# A helical minibinder against ATP synthase subunit delta

The starting design was a 68-residue minibinder that laid its second helix across the C-terminal region of ATP synthase subunit delta from Bacillota. All structures and binding outcomes described here were computed, and none was tested experimentally.

Target sequence: MAELVGKRYGSAFFQLAKEENIVKEMYEEFKFVNDTVKNEKDLKILLESPRLNADEKKEIIENIFSGKVNAKLLGLLKLIIEKRRIKSLNDIFNEFKALVDEDNNKIKATAVTVVEMKDKELNDLKTLLEEKLNQKVELKNVIDKTLLGGVLLRIGDKVIDGSIKRRMELLREDLLKIKVI

Starting binder: NEELERLYRELEEVADDDSDAGRARRWELELQILAILIDEWLEEERRRRRASGLTFEERIRRRLGIPD

Along binder helix 2, W27, L31, L34, A35, L37, I38 and W41 covered a largely hydrophobic surface that included target L125, L128, V151, L153 and I160. Binder R23 and D39 formed salt bridges with target E121 and K132, respectively. From helix 1, E5 paired with target R167, while Y8 rested against target I164 and R167.

Each variant below carried one or more swaps in the parent, meaning the best binder design up to that point.

## The charged residues of helix 2

R49Q replaced an arginine late in helix 2 that had no lasting contact with the target. The variant showed essentially unchanged predicted binding, and the starting design remained the parent. The glutamine only grazed target E20, suggesting that neither side chain contributed much.

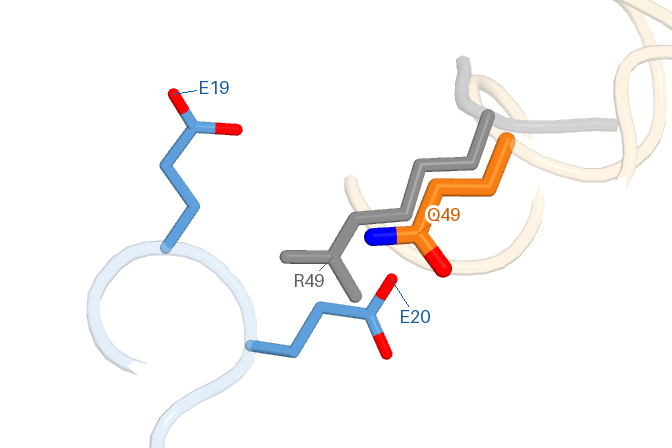
R49Q near target E19 and E20, with the old side chain in gray, the new one in orange and target residues in blue. In every panel, a dashed line is a polar contact in that particular model; the text counts only contacts that most of the models share.

D39Y put an aromatic ring in place of the aspartate that lay against target K132 and paired with its charge. In this variant, the binder's modeled hold was weaker, so the swap was dropped. Tyrosine found no stable partner, and the distant salt bridge from binder E5 to target R167 also vanished. Beyond removing a charge pair, the bulky ring may have altered how the binder sat.

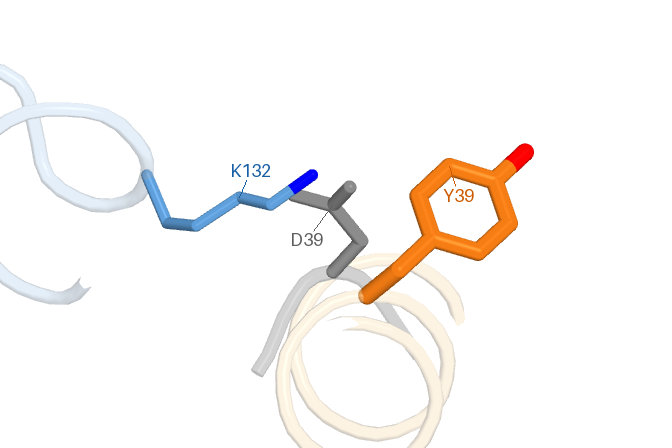
D39Y beside target K132.

R23Q changed an arginine that bridged to target E121, hydrogen-bonded to the backbone of target E116 and lay against the like-charged target K118. Under R23Q, predicted binding was worse, and the parent stood. Glutamine formed a hydrogen bond to target K118 but lost the other interactions. Relief from charge repulsion apparently did not repay that loss.

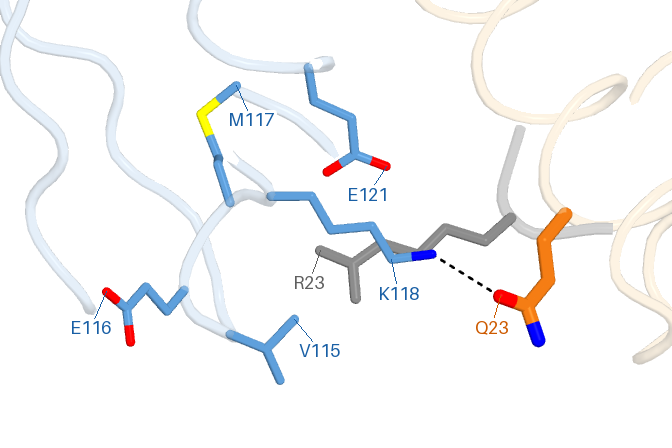
R23Q with target V115, E116, M117, K118 and E121.

R23P exchanged the same arginine, with its links to target E116, K118 and E121, for proline. The takeaway was that computed binding deteriorated, so arginine stayed. Proline made no persistent contact, and binder E30 and W41 lost touch with target G150 and L133, respectively. The missing arginine interactions probably mattered again, and proline, which lacks a backbone amide hydrogen, may also have strained the helix.

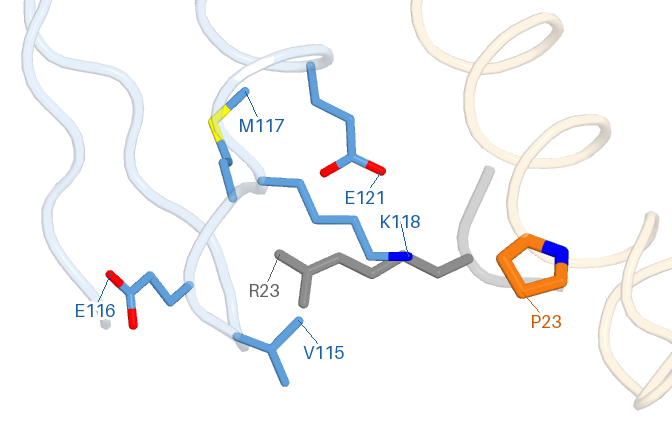
R23P with target V115 through K118 and E121.

## The hydrophobic face of helix 2

L31Q introduced a polar amide where leucine touched target D124, L125 and L128. The variant showed about the same predicted binding and was not kept. Glutamine merely brushed target D124 and L128, while new contacts appeared elsewhere, including a hydrogen bond from binder Y8 to the backbone of target G162. These may have offset the reduced packing.

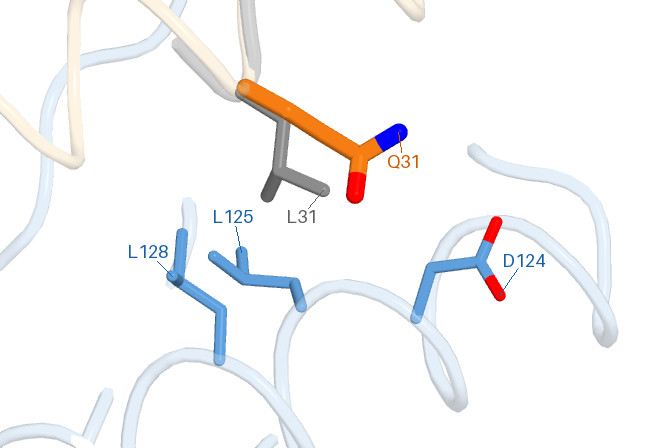
L31Q beside target D124, L125 and L128.

L34F/L42F enlarged leucines that rested on target V151 and K132, respectively. In this variant, the binder's computed hold was far weaker, and both leucines stayed. F34 reached target L125, V151, L153 and I160, and F42 met target K132 and L133, but binder R23 lost its hydrogen bond to target E116. The rings may have wedged the helix out of position, although neither swap could be blamed alone. Touching more residues does not guarantee a better fit.

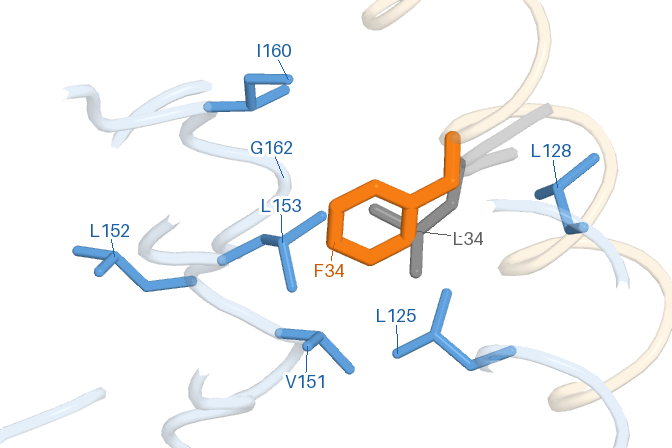
L34F among target L125, L128, V151, L152, L153, I160 and G162.

I38E placed a negative charge where isoleucine nestled against target K132, L153 and I160. Under I38E, predicted binding was far worse, and the swap was discarded. The binder could not be placed reliably, leaving no new contacts to interpret. A likely cause was the cost of stripping water from a carboxylate to bury it among hydrophobic side chains.

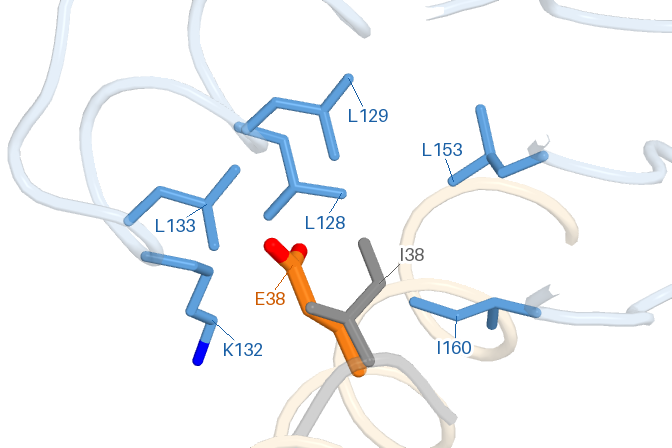
I38E with target L128, L129, K132, L133, L153 and I160.

## Helix 3, its loop and the edges of helix 2

I60L altered a helix 3 residue that had no steady partner on the target. Here, predicted binding improved, and the variant became the parent. L60 settled against A12, L16, L76 and L79 in the target's N-terminal region. Binder I66 also reached target L79, and binder L11 met target I164. Leucine branches farther from the backbone than isoleucine and favors helices more, which may have helped it engage this second hydrophobic patch.

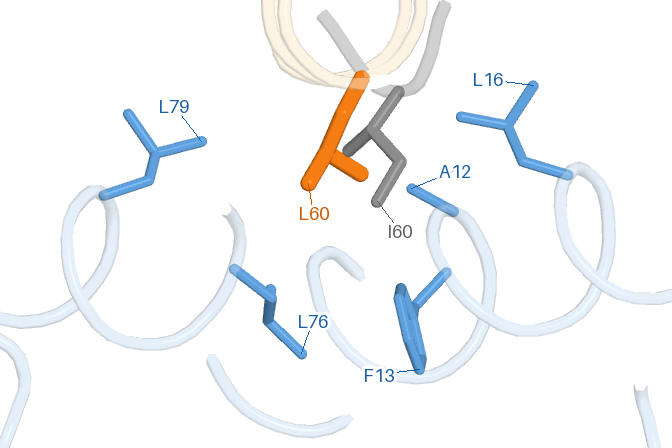
I60L with target A12, F13, L16, L76 and L79.

R59K/L64A changed helix 3 and the following loop. In the parent, R59 touched target L16 and formed salt bridges with target E19 and E20. Binder L64 lay against target R8, Y9 and A12, and its backbone hydrogen-bonded to that arginine. The variant showed little change in modeled binding and was set aside. K59 kept only the contact with target L16, and A64 only the backbone bond. The lost interactions were perhaps minor, or balanced by gains such as binder L60 meeting target F13.

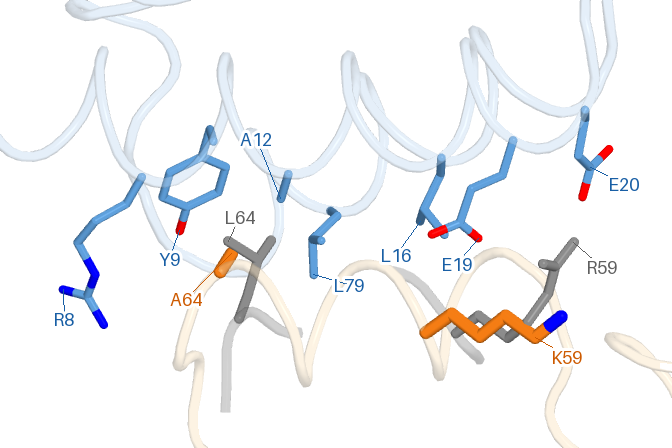
R59K/L64A with target R8, Y9, A12, L16, E19, E20 and L79.

Back on helix 2, A35S added a hydroxyl to a small residue touching target L128. In this variant, the binder's expected hold was about the same, so alanine stayed. Serine preserved the contact and hydrogen-bonded to target K132. Such a bond replaces bonds to water, which may explain the lack of a net gain.

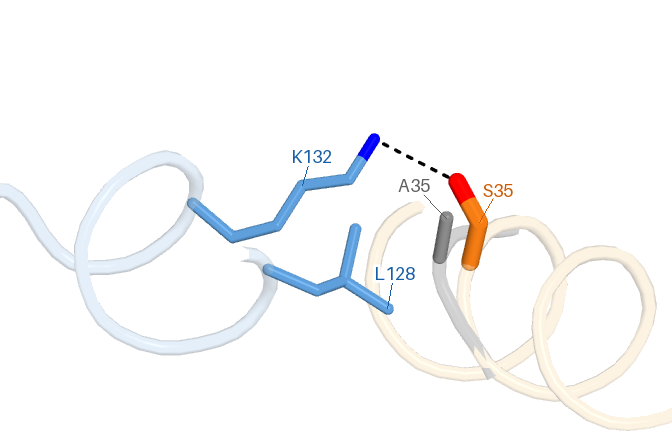
A35S beside target L128 and K132.

L60F enlarged the helix 3 leucine seated against target A12, L16, L76 and L79. Under L60F, predicted binding was largely unaffected, and leucine was retained. The ring kept those partners and added target Y9 and F13. This patch seemed to have room for a larger hydrophobic group without rewarding it.

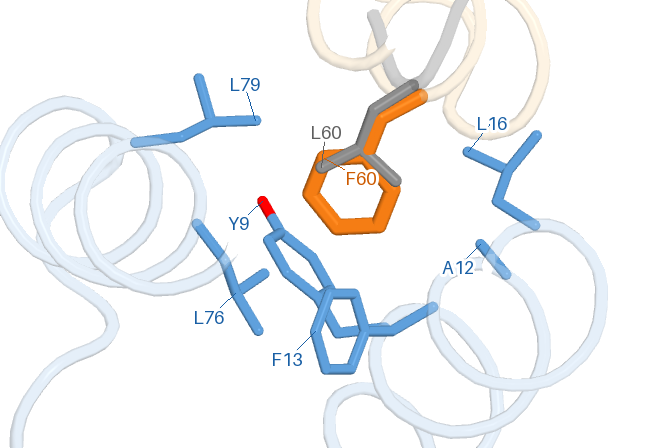
L60F among target Y9, A12, F13, L16, L76 and L79.

R23I put a branched hydrocarbon in place of the helix 2 arginine that engaged target E116, K118 and E121. The upshot was that modeled binding deteriorated, leaving the parent in place. Isoleucine had no lasting contact, and binder E30 lost a hydrogen bond to the backbone of target G150, though binder E45 gained a salt bridge to target K158. Like glutamine and proline, isoleucine presumably lacked the reach and positive charge that suited this site.

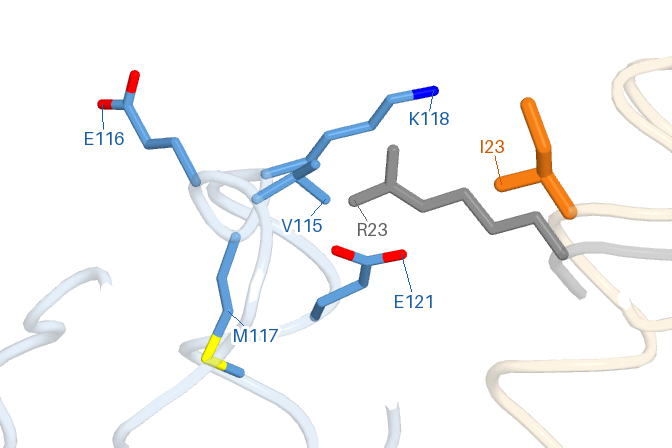
R23I with target V115, E116, M117, K118 and E121.

## Helix 1 and accompanying positions

Y8F/L64K removed the hydroxyl from the tyrosine against target I164 and R167, and replaced the loop leucine beside target R8, Y9 and A12. The variant showed better predicted binding and became the parent, with I60L carried along. F8 lay against target G162 and R167, while K64 had no settled contact. Binder F56 also lost target F13 and L16, and binder L31 lost target L128. The contacts did not readily explain the improvement, and neither swap was tested alone.

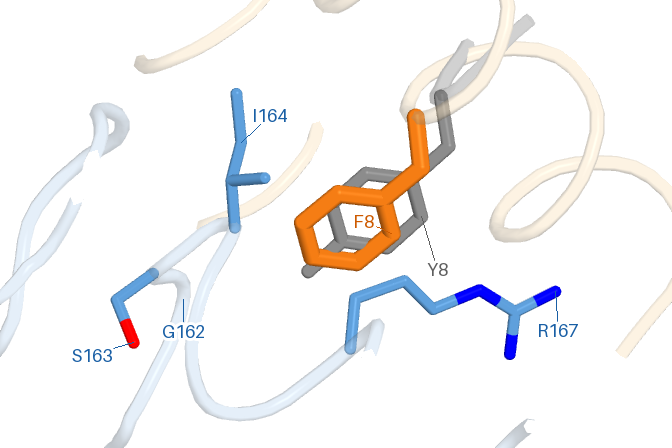
Y8F with target G162, S163, I164 and R167.

E12I/D39K replaced a helix 1 glutamate touching target I164 and reversed the helix 2 charge paired with target K132. In this variant, the binder's predicted hold was roughly unchanged, and neither swap was adopted. I12 still touched target I164, whereas K39 made no stable contact. Either the salt bridge was dispensable or I12 compensated, so the earlier D39Y result could not be pinned on that bridge alone.

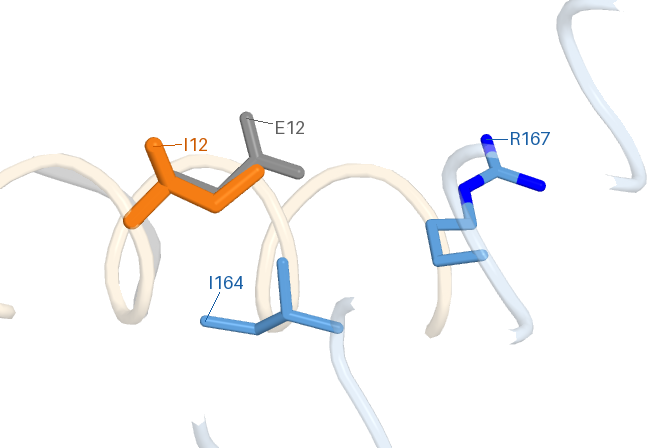
E12I beside target I164 and R167.

L7A trimmed a helix 1 leucine with no regular target contact. The takeaway was that computed binding held steady, and the parent was kept. Alanine likewise stayed clear of the target, which probably explained the tolerance, although binder I38 regained contact with target I160.

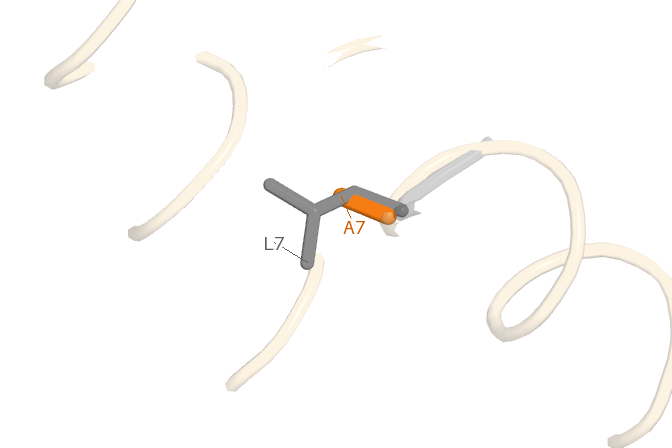
L7A, with no target residue near enough to be drawn.

## The interface as a whole

The best design was Y8F/I60L/L64K, which had a confidently modeled interface and was predicted to bind better than the start.

Final binder: NEELERLFRELEEVADDDSDAGRARRWELELQILAILIDEWLEEERRRRRASGLTFEERLRRRKGIPD

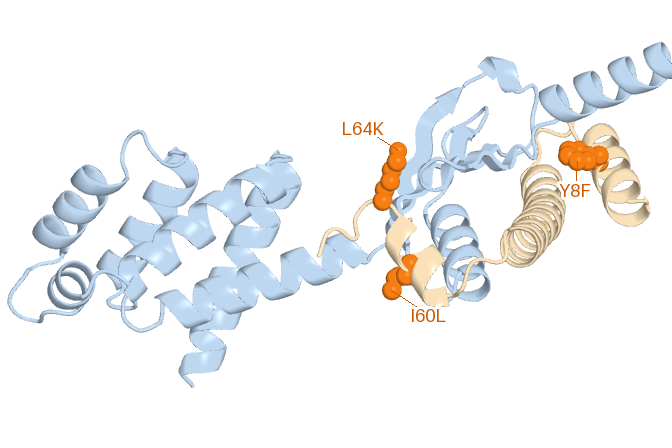
The final complex, with the target in pale blue, the binder in pale orange and the side chains from Y8F/I60L/L64K as orange spheres.

The predictions favored a hydrophobic helix 2 face, with W27 and W41 flanking aliphatic L34, L37 and I38, and an arginine at binder position 23 to reach target E121 and the E116 backbone. The tryptophans and L37 were never varied, so their roles rested on contacts alone. At binder position 60, leucine or phenylalanine suited the target's N-terminal patch, while phenylalanine at 8 and lysine at 64 were favored as a pair.

The models argued against replacing binder R23, placing a negative charge at 38, putting tyrosine at 39, or enlarging both 34 and 42 to phenylalanine. They favored side chains that fitted each hydrophobic patch, and gave no dependable reward for extra bulk or an added hydrogen bond.